The target is LIC12192 family sporadic carbohydrate cluster protein from Cyanophyceae. Its binding site combines a short strand with a helical surface that runs from an acidic patch into a more hydrophobic one.

Target sequence: MKVQKGWRGYIFSREIGGDFIPQRVQNIVIRNYAQTKGMLFLLSATEYYMDNCYMMLNALLEDLDSIAGIIFYSIKLLPPDAIHRKKIYTELLSKGCGLQFALEELAIFQENDIELIEDIIACKLLARDVTNTLSGTIAG

Starting design, a 63-residue minibinder with three helices: MIEDRREAQENIDNIKRSIDAGDDALAREYVANELRVIGEEPIPELVEAVFDYFQQKARERAQ

Computed backbone of the complex, before any changes:
């Protein structure tokens, strides 16, 4: 690899937040994000349809020396388990790689960026937990 | 890219600053605003849960 390392995309074939987002839409969003930011975009990896499967993400994480980082379609593609997310961040940062989220236009390049991302994730997970706990108490 | 991160950081920072200042009512207003920004309905139970999350984080941070 010469001077500029590229960014790999990461998209789902399964539901994202309860919705199916066509893979071509996810890729369009990622490519536009990369182009707008002046990043060299490589091919995306598409995760398998199976729930809680991250085999393709793990494959990307095993090849970090050749890339600048990974662009997720959305923060929602991160695993719900905090220990699992911590491993992902650690692997990327230990290789000097970034992690970006095209839909939200957020990024992790250093440890301090993780706190912001985790706070946003916590808010989203709490929203789901509260809604599930209060089923039948919300009129509407 | 870094500028987008700063705007998102500012929303969360306002919650943290309000909690640190002891202005719980203001902190809850910022919590509701952040929930709307991330696409969640800020029902009272959720606002309280998120407020408690940030309050706990403030306690952990204050060493």
């Amino acid at each position: 690899m010469k001077v500029q390392k590229g960014w790999r995309g990461y998209i789902f074939s399964r539901e994202i937040g309860g919705d199916f987002i066509p893979q071509r839409v996810q890729n369009i969003v990622i490519r536009n994000y990369a182009q707008t930011k002046g990043m060299l975009f490589l091919l995306s990896a598409t995760e398998y349809y199976m729930d809680n499967c991250y085999m393709m993400l793990n494959a990307l994480l095993e090849d970090l020396d050749s890339i600048a980082g990974i662009i997720f379609y959305s923060i929602k593609l991160l695993p719900p388990d905090a220990i699992h997310r911590k491993k992902i961040y650690t692997e990327l940062l230990s290789k000097g790689c970034g992690l970006q989220f095209a839909l939200e236009e957020l990024a992790i390049f250093q440890e301090n960026d993780i706190e912001l991302i985790e706070d946003i994730i916590a808010c989203k997970l709490l929203a789901r937990d509260v809604t599930n706990t209060l089923s039948g108490t919300i009129a509407g | 890219m870094i500028e987008d991160r700063r705007e998102a950081q500012e929303n969360i920072d306002n919650i943290k600053r309000s909690i640190d200042a002891g202005d719980d009512a203001l902190a809850r207003e910022y919590v509701a605003n952040e929930l709307r920004v991330i696409g969640e309905e800020p029902i009272p139970e959720l606002v309280e849960a998120v407020f408690d999350y940030f309050q706990q984080k403030a306690r952990e941070r204050a060493q």

On the target, the strand spans Glu105 to Ala107, the acidic patch includes Asp113, Glu115 and Asp119, and the hydrophobic surface includes Ile120, Cys123, Leu126, Ala127 and Val130. All structures and binding effects here are computed predictions, with nothing measured in the laboratory. Each variant edits the current lead, the best binder so far, beginning with the starting design.

Q: What does I38Y do in the binder's second helix?

A: The modelled interface deteriorates. Ile38 rests against the target's Cys123 and Lys124 and makes a backbone hydrogen bond to Lys124. Tyrosine contacts Ile120 and Lys124 without that bond, and the binder's Val50 also loses Cys123. The ring may be too bulky to sit as isoleucine does.

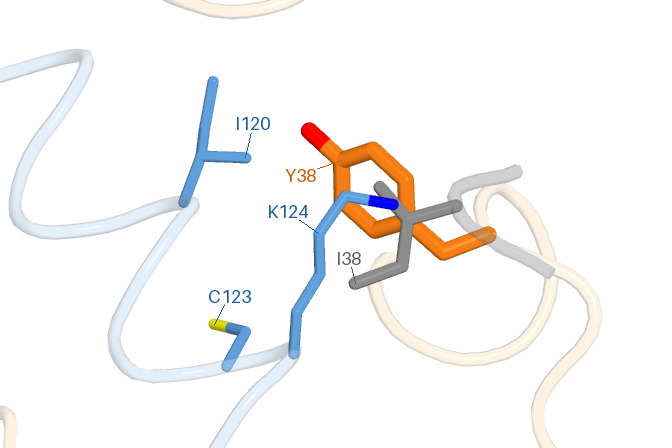
I38Y is shown with the old side chain in gray, the new one in orange, and the target's Ile120, Cys123 and Lys124 in blue. Only one of the repeated predictions is pictured each time, with dashes for its possible hydrogen bonds; only those that persist from model to model count as bonds in the text.

Q: How does K57R fare in the third helix?

A: The prediction is essentially unchanged, so lysine stays. Both residues form salt bridges with the target's Glu115 and Asp119, suggesting that either positive group suits this acidic pair.

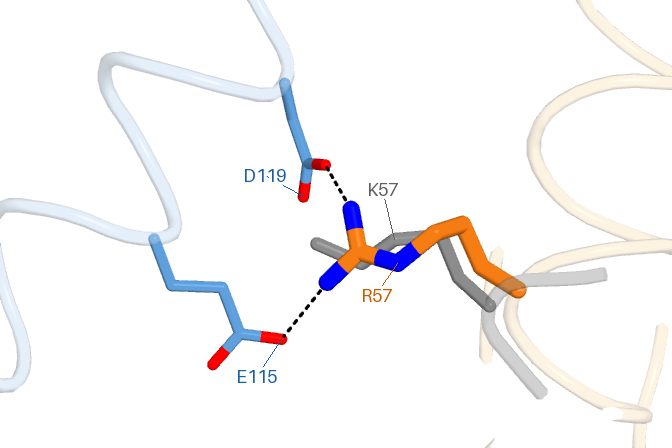
K57R appears beside the target's Glu115 and Asp119.

Q: What happens when L35M, E40D and F54I are combined?

A: This variant comes out far behind in the prediction. In the current lead, Leu35 grazes the target's Cys123, the loop residue Glu40 meets Ala127, and Phe54 lies against Asp119 and Cys123. The variant cannot be placed reliably on the target, so its contacts are unknown and no single edit can be blamed.

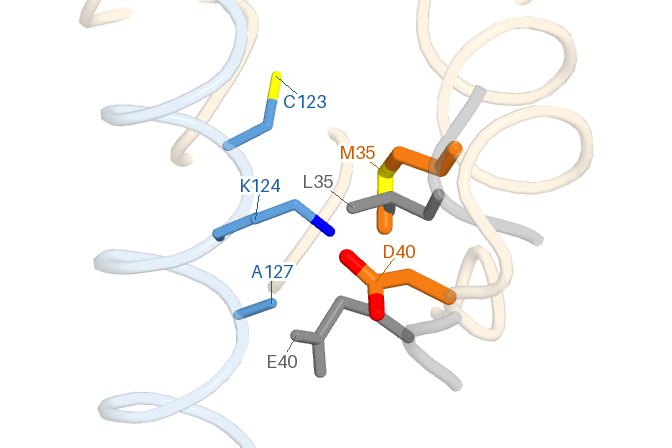
E40D and L35M are shown with the target's Cys123, Lys124 and Ala127.

Q: What about F54L alone?

A: The predicted effect is strongly negative, again with no dependable bound arrangement. Leucine is hydrophobic but lacks the broad, flat ring that the third helix presents to the target's Asp119 and Cys123. Size or shape therefore seems to matter at this position.

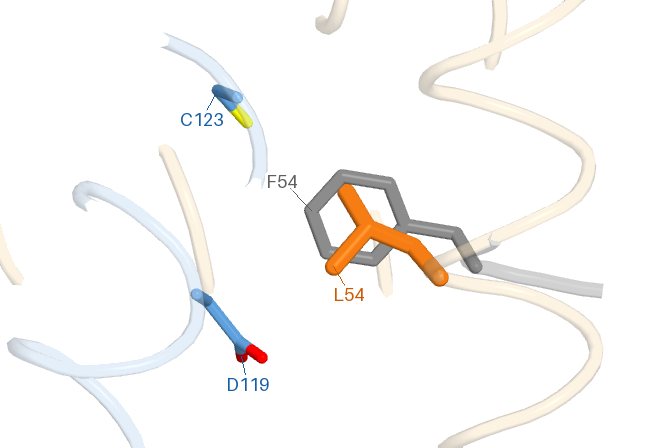
F54L is drawn near the target's Asp119 and Cys123.

Q: How do I43V, A49G and Y53E perform together?

A: The modelled interface deteriorates sharply, leaving the binder's placement uncertain. Tyr53 hydrogen-bonds to the target's Asp119 and lies against Ala122 and Leu126, while the binder's Ile43 and Ala49 only skim the surface around Val130. Glutamate could repel Asp119, and glycine could loosen the third helix, but these effects cannot be separated.

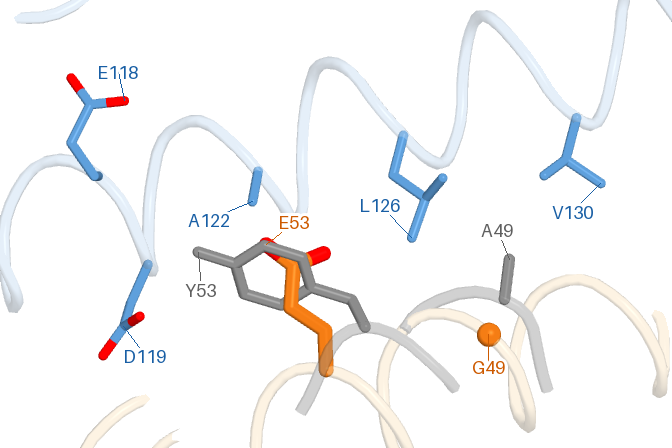
Y53E and A49G appear with the target's Glu118, Asp119, Ala122, Leu126 and Val130.

Q: And the combination of M1I, I43S and Y53H?

A: It is expected to reduce affinity greatly, and no trustworthy complex emerges. Originally, Met1 touches the target's Lys37, and Ile43 brushes Val130 and Leu134. Histidine at binder position 53 keeps a ring but lacks tyrosine's reach and hydroxyl, which may cost the bond to the target's Asp119. The other edits could also contribute.

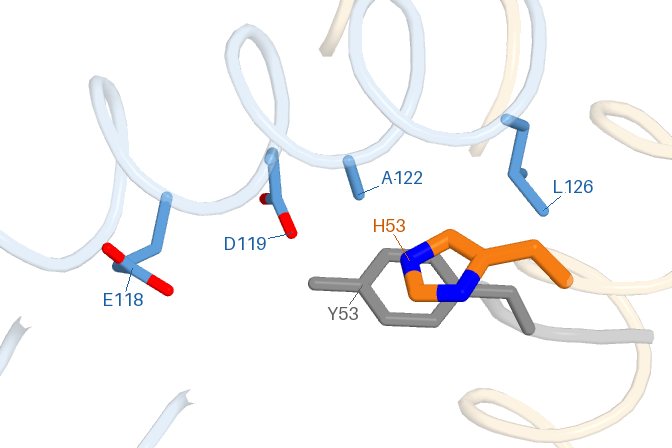
Y53H is shown among the target's Glu118, Asp119, Ala122 and Leu126.

Q: What is the effect of E34M in the second helix?

A: The variant draws level in the prediction and is not kept. Glu34 has only a glancing contact with the target's Ile120, whereas methionine settles against Cys123. Meanwhile the binder's Val50 loses the target's Leu126, perhaps offsetting the new nonpolar contact.

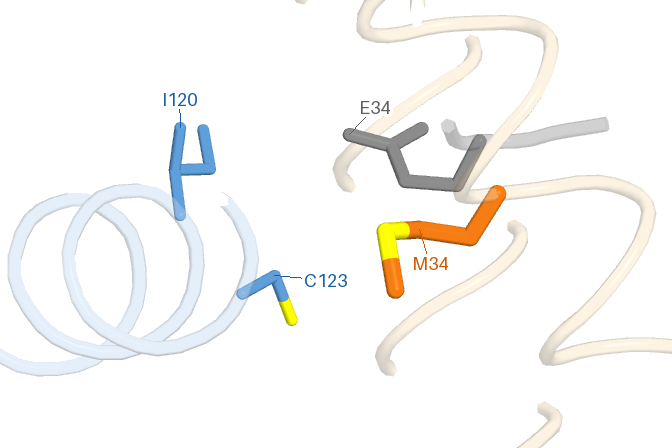
E34M is drawn beside the target's Ile120 and Cys123.

Q: How does I38W compare with the current lead?

A: It comes out behind in the prediction. Tryptophan retains the target's Cys123 but gives up both the contact and the backbone hydrogen bond with Lys124, and the binder's Leu46 loses Leu126. As with tyrosine, a large aromatic group appears to disturb the surrounding fit.

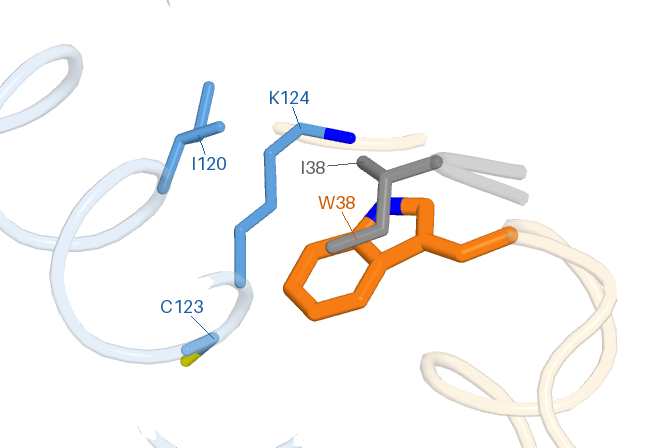
I38W appears with the target's Ile120, Cys123 and Lys124.

Q: What follows from M1Q, R5E and K57M?

A: The predicted effect is large and negative. Arg5, in the first helix, forms a salt bridge with the target's Asp113; Glu5 instead lies against Leu106 and the similarly charged Glu105. Met57 has no lasting contact to replace the bridges to the target's Glu115 and Asp119, and Gln1 trades Lys37 for a faint touch of Glu105. Removing two positive charges and adding a negative one plausibly suits this acidic surface poorly.

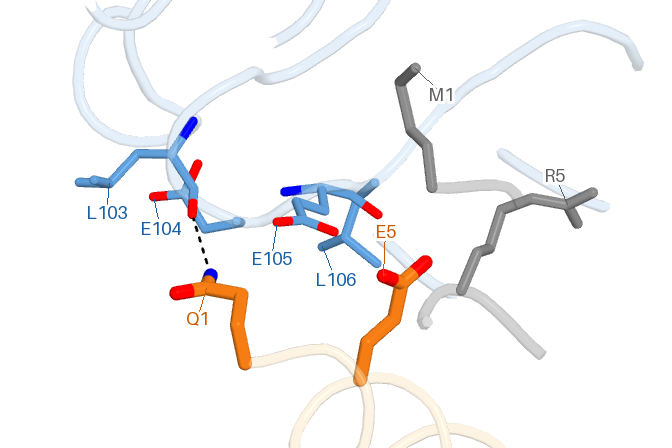
R5E and M1Q are shown with the target's Leu103, Glu104, Glu105 and Leu106, with the old binder laid onto the new pose.

Q: Where do I12V, E40Q and Y53W leave the design?

A: They leave it far behind in the prediction, without a reliable binding position. Ile12 and Tyr53 both originally contact the target's Asp119, and Glu40 contacts Ala127. Valine shortens one side chain, glutamine removes a charge, and tryptophan replaces the phenol with a bulkier ring. Losing Tyr53 is a plausible cause, though it is not isolated.

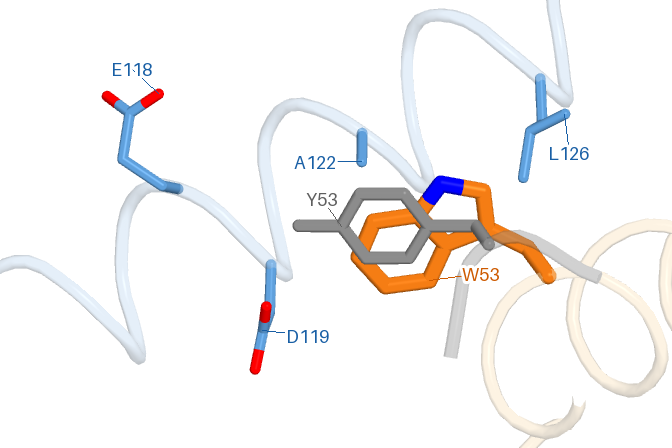
Y53W is drawn with the target's Glu118, Asp119, Ala122 and Leu126.

Q: What do D4P, R5K and L35D do together?

A: They are expected to reduce affinity. Pro4 removes a negative charge near the target's Glu105 but scarcely reaches the strand, and Lys5 meets Leu106 instead of bridging to Asp113. Asp35 loses leucine's light touch on the target's Cys123. Elsewhere, the binder's Ile38 lets go of Lys124, and its Val50 of Leu126. Proline and aspartate may unsettle the first and second helices.

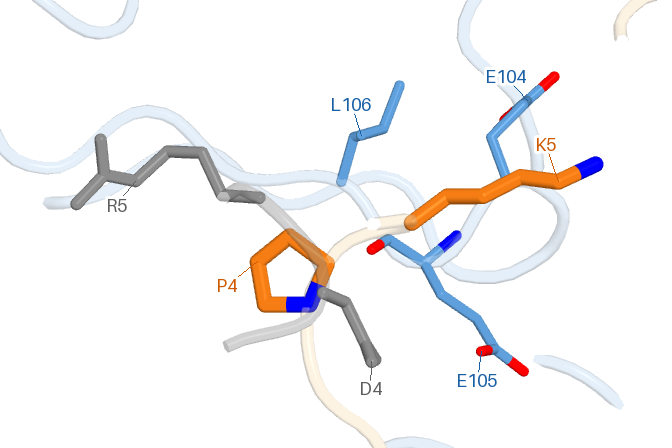
R5K and D4P appear near the target's Glu104, Glu105 and Leu106, with the old binder superimposed on the new pose.

Q: What about R5Q by itself?

A: The modelled interface improves greatly, and this variant becomes the current lead. Glutamine replaces arginine's salt bridge to the target's Asp113 with a hydrogen bond, adds another to the backbone of Ala107, and nestles against Leu106 and Leu116. Its shorter, neutral side chain seems to fit between strand and helix, where the amide can pair with the target's main chain.

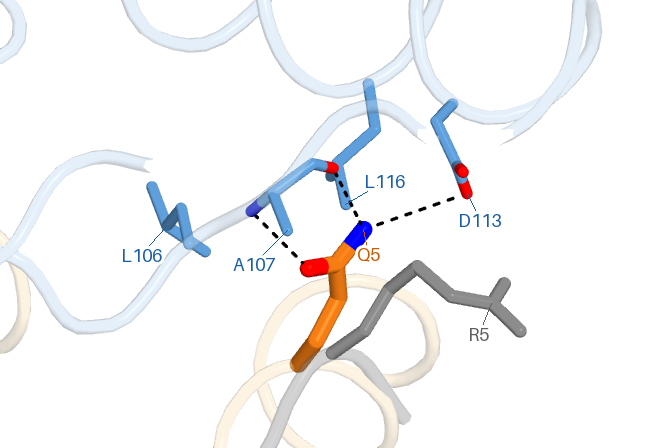
R5Q is shown with the target's Leu106, Ala107, Asp113 and Leu116.

Q: How does I2S fare near the binder's N-terminus?

A: The predicted effect is neutral, and the current lead stands. Ile2 has no persistent partner, while serine hydrogen-bonds to the backbone of the target's Glu105. A bond from a potentially mobile chain end may gain little over bonding to water.

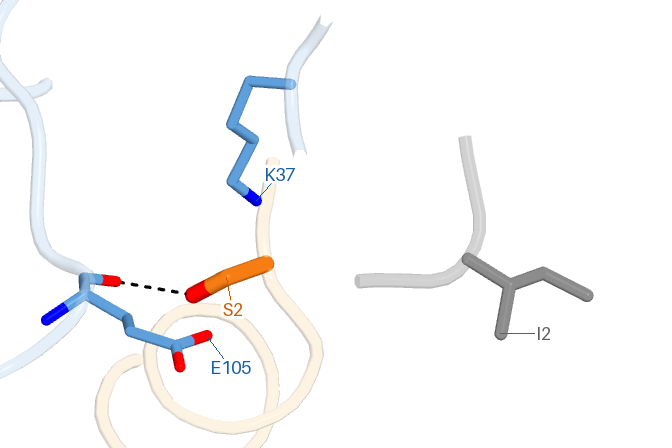
I2S is drawn with the target's Lys37 and Glu105, with the old binder overlaid on the new pose.

Q: What comes of D4N, Q9I and E45R?

A: The modelled interface deteriorates markedly. Asn4 exchanges a like-charge encounter with the target's Glu105 for a hydrogen bond to the backbone of Glu104. Ile9 keeps glutamine's contact with the target's Leu116, and Arg45 sits more firmly against Val130 than glutamate does. The binder's Glu40 also gains a salt bridge to Lys124. These contacts do not explain the loss.

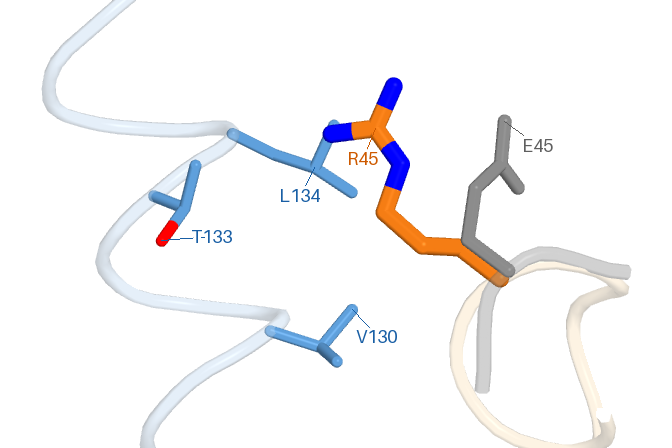
E45R appears beside the target's Val130, Thr133 and Leu134.

Q: How does a variant with A8L, E45D and L46K do?

A: It falls behind in the prediction. Leu8 reaches the target's Ile120 and Asp45 meets Val130, where the old residues make only light contacts, and the binder's Ile38 gains Cys123. Lys46 keeps the target's Ala127 and Val130 and hydrogen-bonds to Thr131, but loses Leu126. Placing a charge on this hydrophobic patch may outweigh the gains.

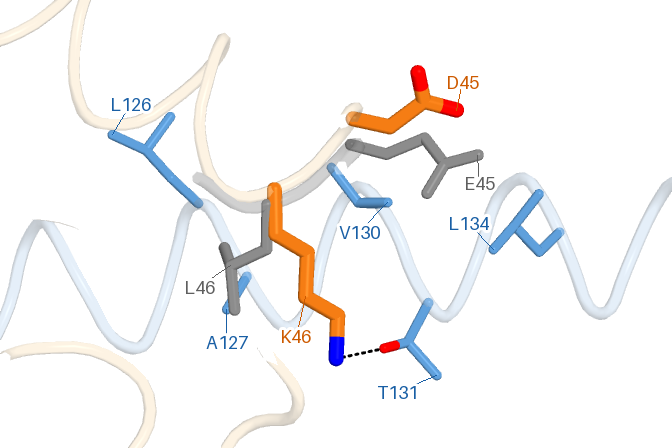
L46K and E45D are shown with the target's Leu126, Ala127, Val130, Thr131 and Leu134.

Q: What does the charge reversal D4K do?

A: Predicted affinity stays about the same, and the edit is not kept. Lysine removes the like-charge pairing with the target's Glu105 and rests against it without a salt bridge. That repulsion seems to cost little.

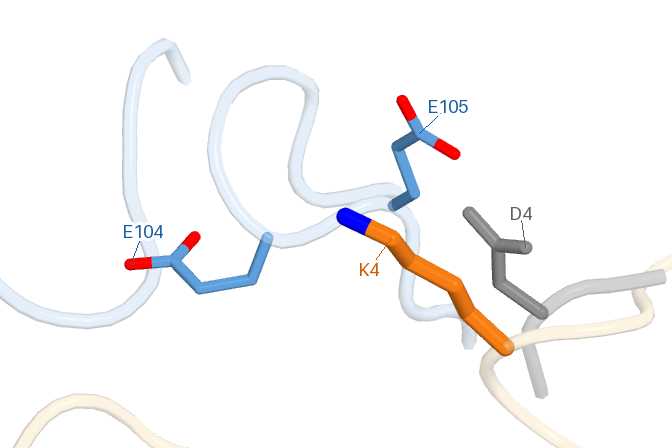
D4K is drawn near the target's Glu104 and Glu105.

Q: What happens with I12K, I38L and Y53R?

A: The predicted effect is strongly negative. Lys12 adds salt bridges to the target's Glu115 and Asp119, and Arg53 bridges to Asp119 but loses tyrosine's contact with Leu126. Leu38 preserves the backbone bond to the target's Lys124, which also gains a bridge from the binder's Glu40. However, the binder's Gln9, Lys16 and Val50 lose their links to Leu116, Asp119 and Leu126, respectively. Crowding positive charges around one aspartate may be a poor substitute for nonpolar packing.

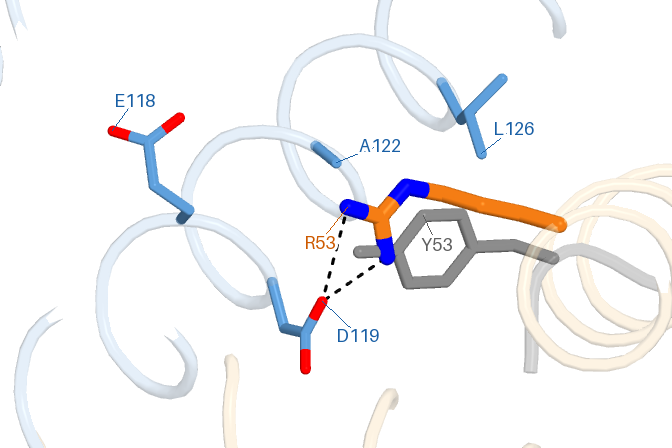
Y53R appears among the target's Glu118, Asp119, Ala122 and Leu126.

Q: How do I2S, D4I and K16E fare as a set?

A: They are expected to enhance affinity, and all three join R5Q in the current lead. Ser2 gains a hydrogen bond to the backbone of the target's Glu105, and Ile4 replaces a like charge with packing against that residue. The binder's Ile38 gains Ile120 and its Glu40 bridges to Lys124, although Phe54 loses Cys123. Glu16 swaps salt bridges to the target's Glu115 and Asp119 for apparent repulsion, so the contacts explain the result only partly. I2S alone is neutral, and no one edit can take the credit.

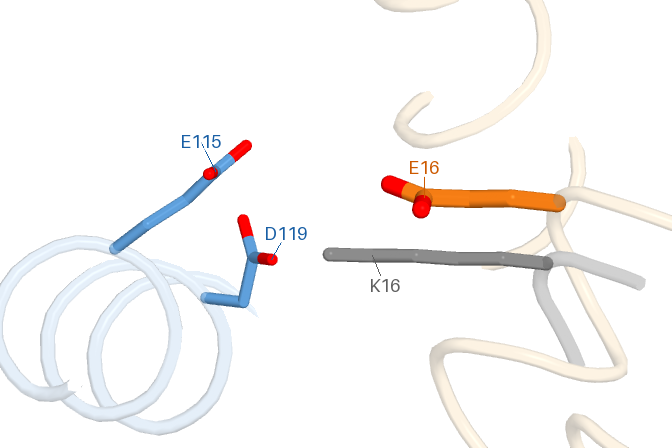
K16E is shown beside the target's Glu115 and Asp119.

Q: What is the effect of Q9M in the first helix?

A: The modelled interface holds roughly steady, so glutamine stays. Both side chains lie against the target's Leu116, suggesting that similar length serves here regardless of polarity. Farther away, the binder's Glu45 loses the target's Leu134.

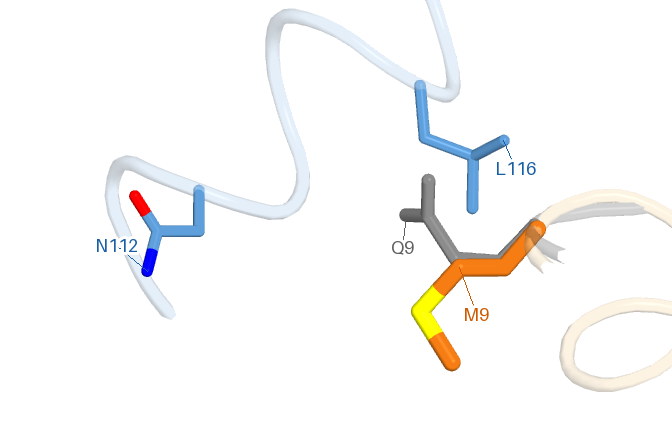
Q9M is drawn with the target's Asn112 and Leu116.

The best design overall carries I2S, D4I, R5Q and K16E. It comes out far ahead of the start in the prediction, with a confidently modelled interface.

Final sequence: MSEIQREAQENIDNIERSIDAGDDALAREYVANELRVIGEEPIPELVEAVFDYFQQKARERAQ

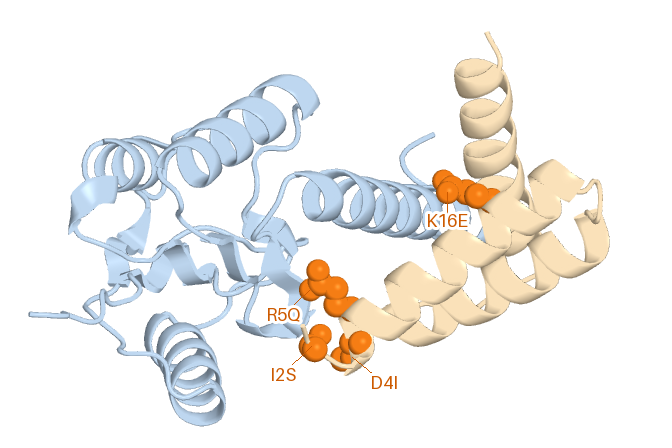
The whole final complex shows the target in pale blue and the binder in pale orange, with side chains that differ from the start as orange spheres.

Q: What does this target want from a binder?

A: The predictions favor glutamine at binder position 5, bonding to the backbone of the target's Ala107 between Leu106 and Leu116. Against the target's helical surface, they favor Phe54 over leucine, and Ile38, with its backbone bond to Lys124, over large aromatics. Tyr53, spanning the target's Asp119 and Leu126, and the nonpolar Ile12 and Leu46 also look worth keeping, although they are only changed alongside other edits.

Binder position 57 accepts lysine or arginine opposite the acidic patch, and positions 9 and 34 tolerate methionine. Ser2, Ile4 and Glu16 are supported as a set. The predictions argue against bulky rings at position 38, smaller aliphatic residues at 54, and trading the central aromatic and hydrophobic contacts for extra salt bridges.